The target is the bacterial Activator of Hsp90 ATPase homologue 1/2-like C-terminal domain-containing protein.

Target sequence: MSEVSDGNSTVSGLEILSTRTFDAPRERVFLAWTDPVHLARWWGPKGFRNTFQEFELRSGGAWRFVMHGPDGVDYRNHSVFLEITEPERIVFDHMSGPHFRVIATFDEAGATVGNTKLTYRMVFETAAACAQVKTFALKANEESFDRLAAELKQMAAG

Starting minibinder sequence: MEQLEKFKKAIEKLEDEEIKKELLSYREKLKYIVENKKPVAEAEKVLFEAFDYFMKADIKDFKIFDELGLEMHLLYKKYVVHPNQ

Backbone model:
Amino acid sequence: MSEVSDGNSTVSGLEILSTRTFDAPRERVFLAWTDPVHLARWWGPKGFRNTFQEFELRSGGAWRFVMHGPDGVDYRNHSVFLEITEPERIVFDHMSGPHFRVIATFDEAGATVGNTKLTYRMVFETAAACAQVKTFALKANEESFDRLAAELKQMAAG
Amino acid sequence: MEQLEKFKKAIEKLEDEEIKKELLSYREKLKYIVENKKPVAEAEKVLFEAFDYFMKADIKDFKIFDELGLEMHLLYKKYVVHPNQ
């Protein structure tokens, strides 16, 4: 045993589990994940911005993009979508590093307000790969979820 | 050593001599580790360093980028994830 929880995240050797509840219905959260205009605005930690080169939202479709860091360094990324089940689940593989799988699930939360619980799982092939990514992912995921919350609020206002 | 040769061939398609030199250096380190039966952790460290460099390198040709990414992933699977296969 050794589950480590840091804020909304848990690490269990081969996966990093992050959760967040958003004040938006699943359909809006799912739209923020599947519309490339919205996704490009919120994806990544604070200070990063995105240029999408390819976004083929289908099983087997490519997601190629550049993350422009606040340090002026560009990070080229390639992922492949495996499953898109509206409005409840998106699965993709990160291909531009040691491979890991992301499983994002969107569950209804709260009885009186249409809230969504996002469960975001990063699944690795080795404990070493998981540990290396953990060194920055816990904070990065929280920052990305803050940006998602802000995007969801903007979508509701307009 | 078939996967190491495929990786070398992919690297040689690059036109940027500095990127080519750096990736070949990682390839040679990995080859030494494998040939001398060094611990798996050493191969893993070299591959993590190579991935970090690769992600930040300005490789503009996405076909070569994808090929290099695949070849490094296959090396990782062979020498780190399934080292006894």

Every structure and change in binding described here is computed, so treat each as a plausible estimate that has not been measured.

## Round 1: Y76I

Binder Tyr76, on helix 4, rests against target Pro98 and Thr126 and hydrogen-bonds to the threonine. With isoleucine in its place, computed binding goes down sharply. The variant cannot be placed reliably on the target, so there are no new contacts to read. A short, branched side chain probably lacks the reach of the ring. The starting design remains the reference, the best so far, on which the next swap is made.

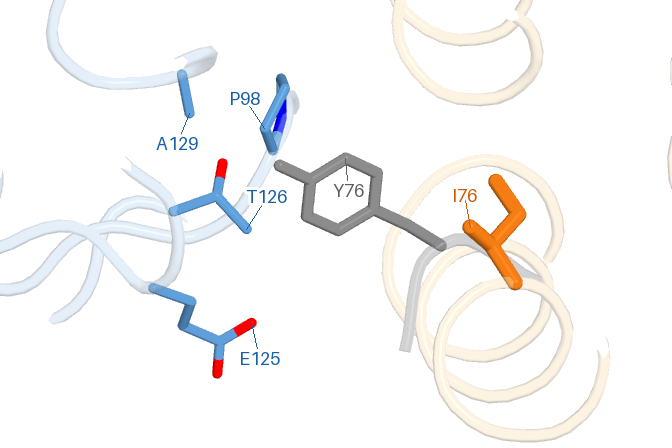
Y76I laid onto the earlier design's pose, with the old side chain in gray, the new one in orange, and target Pro98, Glu125, Thr126 and Ala129 in blue. Throughout, dashed lines are the polar contacts of just the one model drawn; the text goes by what most predictions agree on, which may be fewer bonds.

## Round 2: F51A

On helix 3, binder Phe51 lies over Gly97 and Pro98 in a target loop. Trimming it to alanine is predicted to be strongly deleterious, and the swap is dropped. Again no dependable bound arrangement emerges. Glycine and proline offer a surface that suits a flat aromatic ring, and a methyl group likely leaves it uncovered.

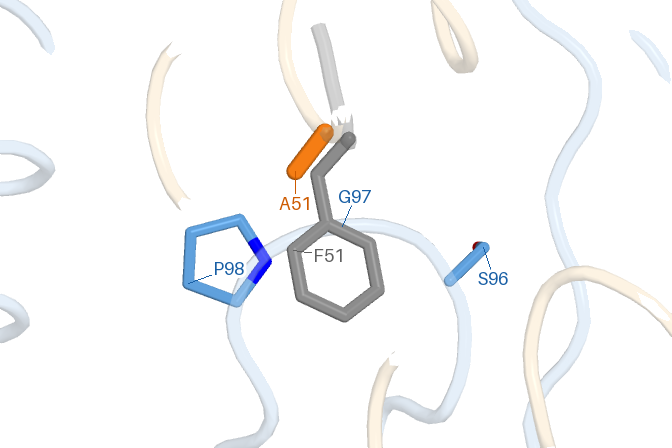
F51A beside target Ser96, Gly97 and Pro98.

## Round 3: G69A

Binder Gly69 sits in helix 4 and has no consistent contact with the target. When it becomes alanine, computed binding goes up by a large margin, and G69A enters the reference.

The new methyl only grazes target His78, Met95 and Ser96. Elsewhere, binder Glu44 settles against target Thr126 and binder Phe51 against target Ser96, while binder His73 gains contact with target Met95 and loses its hydrogen bond to His99. Alanine favors a helix much more than glycine does, so the gain may come from steadying helix 4 as well as filling a small gap.

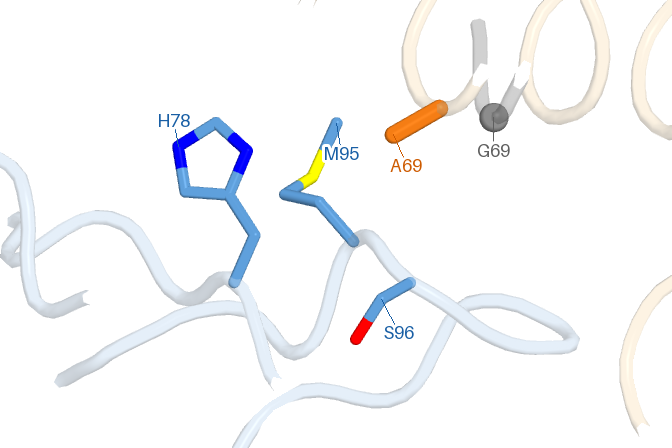
G69A with target His78, Met95 and Ser96.

## Round 4: F62W

Binder Phe62, also on helix 4, touches Gln53 and Arg64 on the target's strands. Enlarging it to tryptophan is predicted to be beneficial, and the reference becomes G69A+F62W.

Trp62 keeps both contacts and extends to target Phe65, Arg76 and Asn77. The backbone of binder Ile59 gains a hydrogen bond to target Arg76, although binder Phe54 loses touch with target Ser96. The double ring probably helps by covering more of the strand surface, and arginine side chains often lie favorably against such rings.

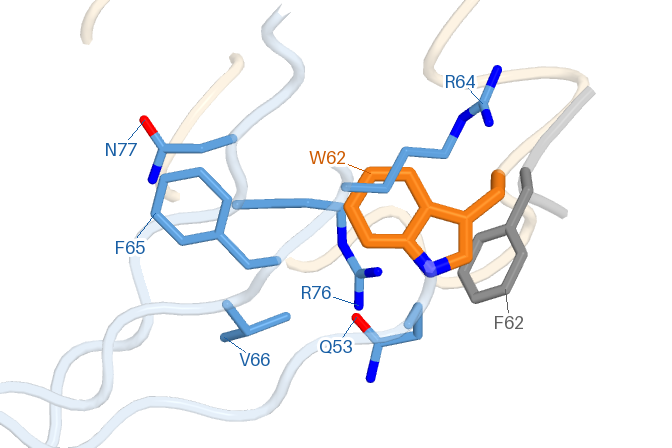
F62W among target Gln53, Arg64, Phe65, Val66, Arg76 and Asn77.

## Round 5: H73Q

Further along helix 4, binder His73 leans on target Met95 and His99. Computed binding goes up with glutamine here, making G69A+F62W+H73Q the reference.

Gln73 retains those neighbors and hydrogen-bonds to the target backbone at Met95, Gly97 and His99. Its flexible amide can both donate and accept hydrogen bonds, which seems to suit this loop better than a rigid imidazole. The gain comes despite binder Tyr76 losing its hydrogen bond to target Thr126.

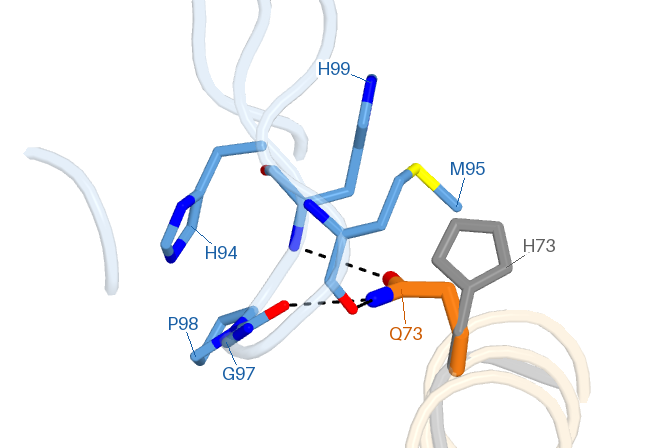
H73Q next to target His94, Met95, Gly97, Pro98 and His99.

## Round 6: Y76L

Binder Tyr76 now lies against target Pro98 and Glu125. A swap to leucine is predicted to be deleterious, so tyrosine stays.

Leu76 reaches only target Pro98, and binder Glu44, Met55 and Gln73 lose their packing against target Thr126, Ser96 and Met95, respectively. Both isoleucine and leucine fall short, which suggests that hydrophobicity alone is insufficient. Since the reference already lacks the hydrogen bond to Thr126 from this position, the ring's length and flat face are the likelier assets.

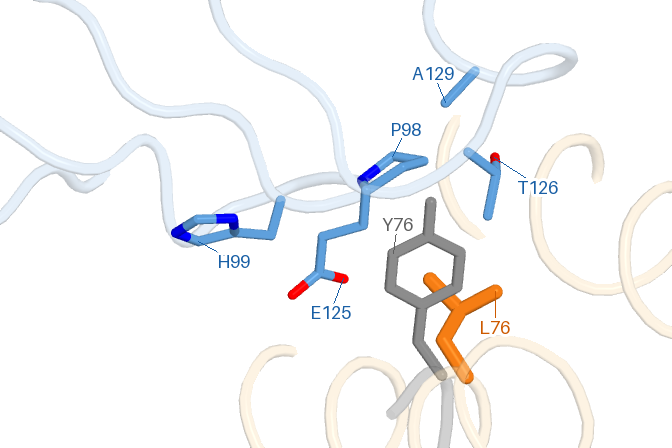
Y76L with target Pro98, His99, Glu125, Thr126 and Ala129.

## Round 7: F65Q

The binder's own Phe65, on helix 4, contacts target Arg76 and Ser96. Replacing it with glutamine sends computed binding far down, and the reference is unchanged. The variant's position on the target is too uncertain to interpret. Presumably a flexible polar chain cannot supply the broad packing surface of the ring.

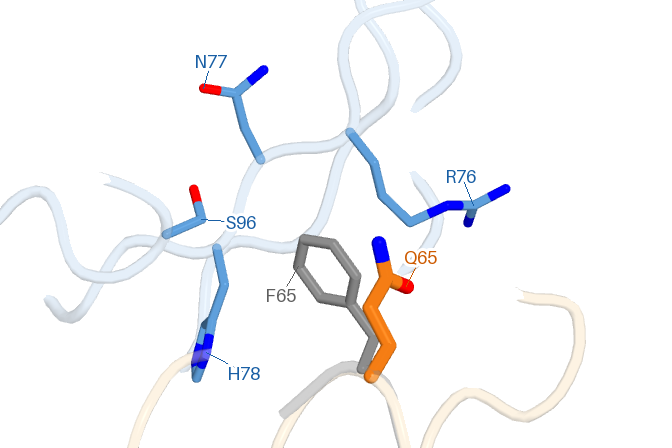
F65Q laid onto the earlier design's pose, near target Arg76, Asn77, His78 and Ser96.

## Round 8: F54Y

In the current reference, binder Phe54 on helix 3 again touches target Ser96. Tyrosine adds just a hydroxyl to the ring. Computed binding goes down, and the swap is set aside.

Tyr54 still meets target Ser96, but binder Met55 trades that residue for target Tyr75. Binder Gln73 loses its hydrogen bond to the target backbone at His99, and binder Lys60 comes near the similarly positive target Arg76. These indirect costs may outweigh the restored hydrogen bond between binder Tyr76 and target Thr126.

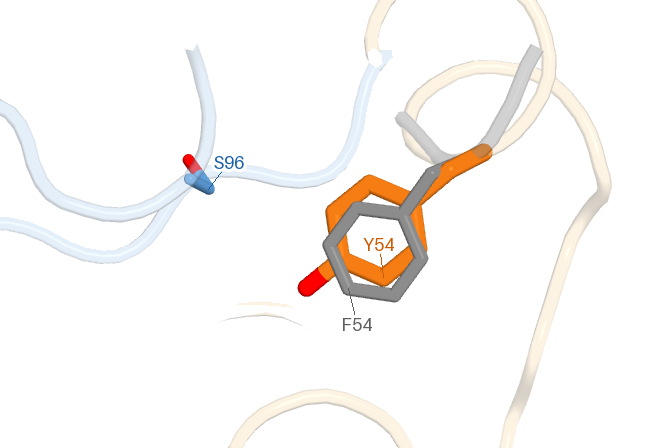
F54Y beside target Ser96.

## Round 9: F51D

Binder Phe51 now spans target Ser96, Gly97 and Pro98. Aspartate at this position is predicted to be highly deleterious and is not kept.

Asp51 contacts only target Gly97, and among other losses the nearby binder Phe48 parts from target Pro98. A carboxylate is costly to shield from water, but uncharged alanine also fares badly, so the missing ring is the likely common cause.

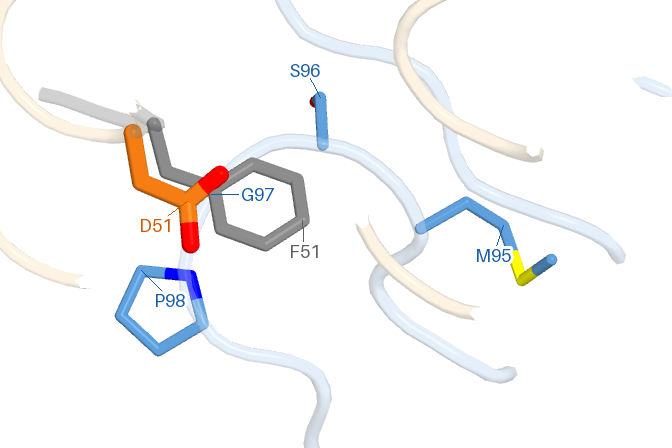
F51D with target Met95, Ser96, Gly97 and Pro98.

## Round 10: Q73E

Binder Gln73 hydrogen-bonds to the target backbone at Met95, Gly97 and His99. Glutamate has nearly the same shape and carries a negative charge. Computed binding goes down steeply, leaving glutamine in the reference.

Of those hydrogen bonds, Glu73 keeps only the one to His99, and it sits close to the negative target Glu125. A carboxylate cannot donate to backbone carbonyls, so lost hydrogen bonding and charge repulsion probably both contribute.

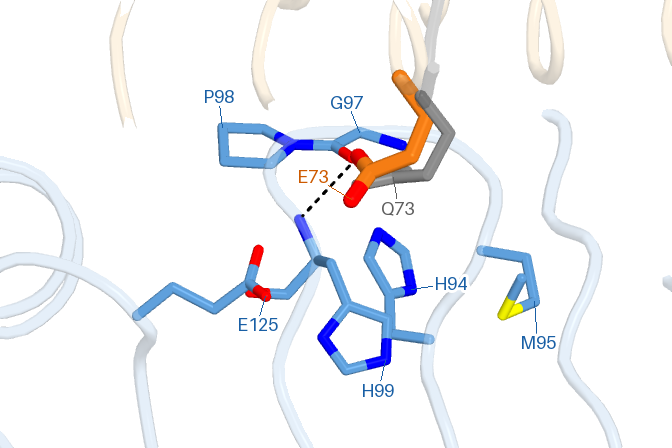
Q73E among target His94, Met95, Gly97, Pro98, His99 and Glu125.

## Round 11: W62M

Binder Trp62 covers target Gln53, Arg64, Phe65, Arg76 and Asn77. Exchanging it for methionine is predicted to be deleterious, and the reference holds.

Met62 merely brushes target Gln53 and Arg64. Target Arg76 also switches its hydrogen bond from the binder backbone at Ile59 to that at Ala57. Methionine is hydrophobic, but it appears too slender to cover this patch.

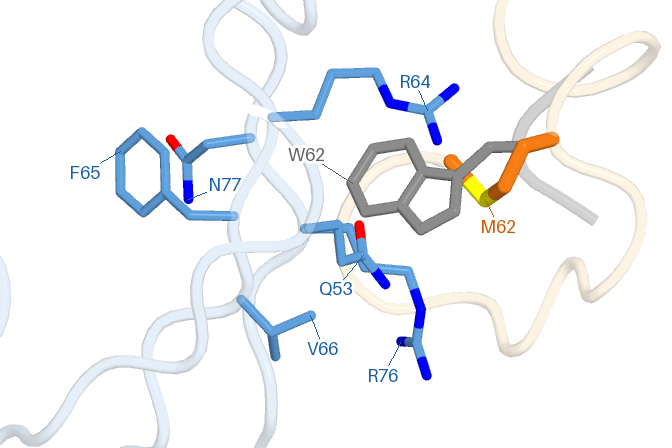
W62M with target Gln53, Arg64, Phe65, Val66, Arg76 and Asn77.

## Round 12: W62E

Glutamate now replaces binder Trp62, whose neighbors include the positive target Arg64 and Arg76. Computed binding goes down a long way, and the swap is discarded.

Glu62 makes only faint contact with these arginines and forms no salt bridge. Opposite charge nearby seems to be a poor substitute for the surface that tryptophan buries.

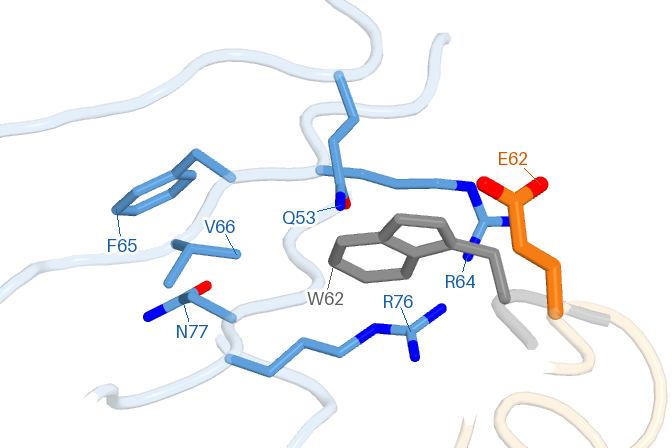
W62E near target Gln53, Arg64, Phe65, Val66, Arg76 and Asn77.

## Round 13: W62Y

This swap puts another aromatic residue, tyrosine, where binder Trp62 lies across the target's strands. The change is predicted to be strongly deleterious, so tryptophan remains.

Tyr62 touches and hydrogen-bonds to target Gln53 but gives up the rest of the patch, and the backbone of binder Ile59 loses its bond to target Arg76. Taken with phenylalanine, methionine and glutamate, this suggests that the breadth of the indole ring matters most. The contacts do not clearly explain why tyrosine costs more than methionine.

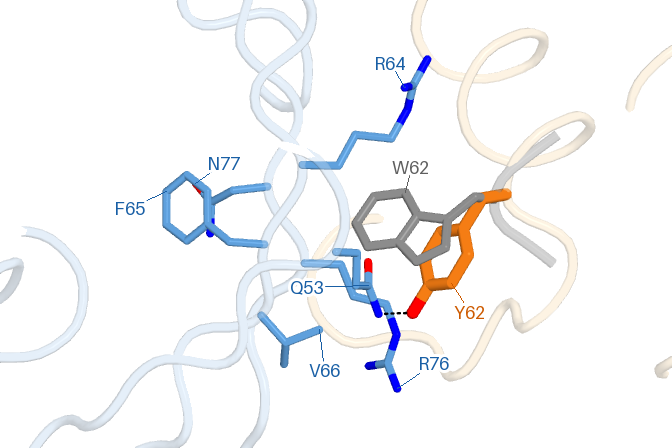
W62Y beside target Gln53, Arg64, Phe65, Val66, Arg76 and Asn77.

## Round 14: F65N

Binder Phe65, still seated against target Arg76 and Ser96, becomes asparagine. Computed binding goes down heavily, and the swap is not carried forward.

Asn65 has only a glancing contact with target Arg76. Binder Phe51 also loses target Ser96, and binder Trp62 loses the target's Phe65. Both amides tried here fare poorly, consistent with a ring that provides contact of its own and supports the binder's neighboring aromatics.

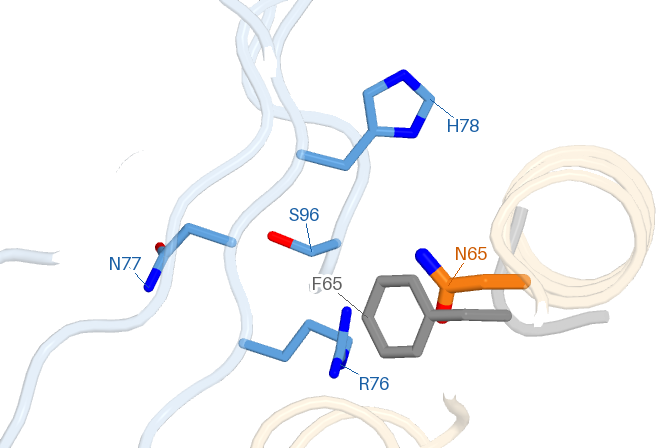
F65N with target Arg76, Asn77, His78 and Ser96.

## Round 15: I59D

Binder Ile59, in the loop between helices 3 and 4, hydrogen-bonds through its backbone to target Arg76. Aspartate is predicted to be deleterious here, and isoleucine is retained.

Asp59 preserves the backbone bond but adds no salt bridge, while binder Met55 shifts from target Ser96 to Tyr75. These contacts leave the result largely unexplained, though isoleucine may help hold the binder's loop in shape.

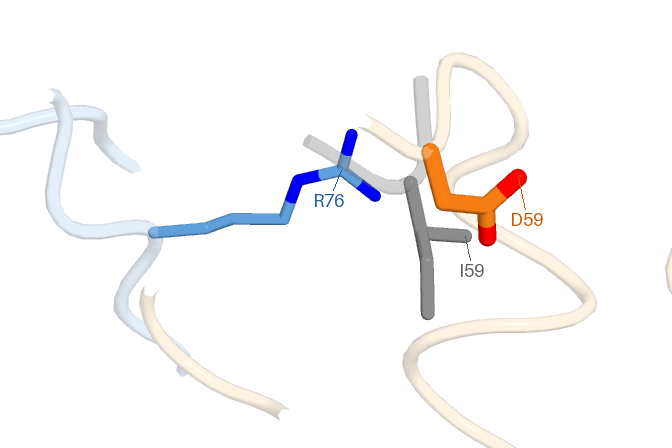
I59D next to target Arg76.

## What this target wants from a binder

The best design overall is G69A+F62W+H73Q, with computed binding far above the start and a confidently predicted interface.

Final sequence: MEQLEKFKKAIEKLEDEEIKKELLSYREKLKYIVENKKPVAEAEKVLFEAFDYFMKADIKDWKIFDELALEMQLLYKKYVVHPNQ

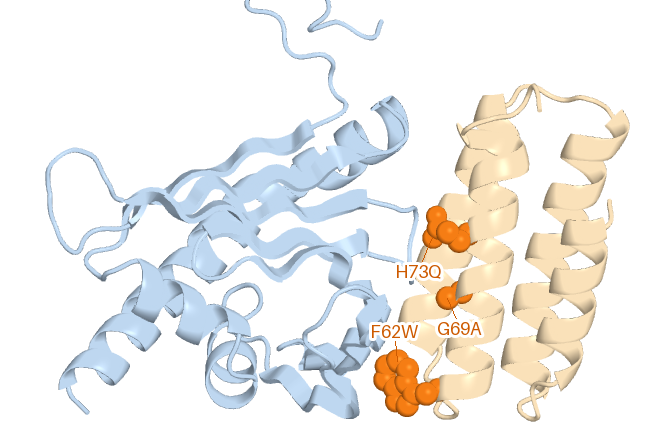
The whole final complex, with the target in pale blue, the binder in pale orange and the side chains that differ from the start as orange spheres.

The predictions favor an aromatic face on binder helices 3 and 4. Phe51 covers the target loop from Ser96 to Pro98, Trp62 spreads over the target's strands, binder Phe65 meets target Arg76 and Ser96, and Tyr76 reaches target Pro98 and Glu125. Among these rings, the predictions prefer alanine to glycine at binder position 69, and at 73 a neutral glutamine that can hydrogen-bond to the target loop's backbone.

Other modelled contacts surround this core, though no swap tests them. Binder Phe48 lies against target Pro98, Ala128, Ala129 and Gln132, and binder Met55 pairs backbone to backbone with target Arg76. Binder Asp58, Asp66 and Lys77 form salt bridges with target Arg76, Arg64 and Glu125, respectively.

On the binder, the predictions argue against small or polar replacements for the rings at 51 and 65, aliphatic ones at 76, narrower side chains at 62 and an added hydroxyl at 54. They also disfavor negative charge at 51, 59, 62 and 73, even where a target arginine is close by.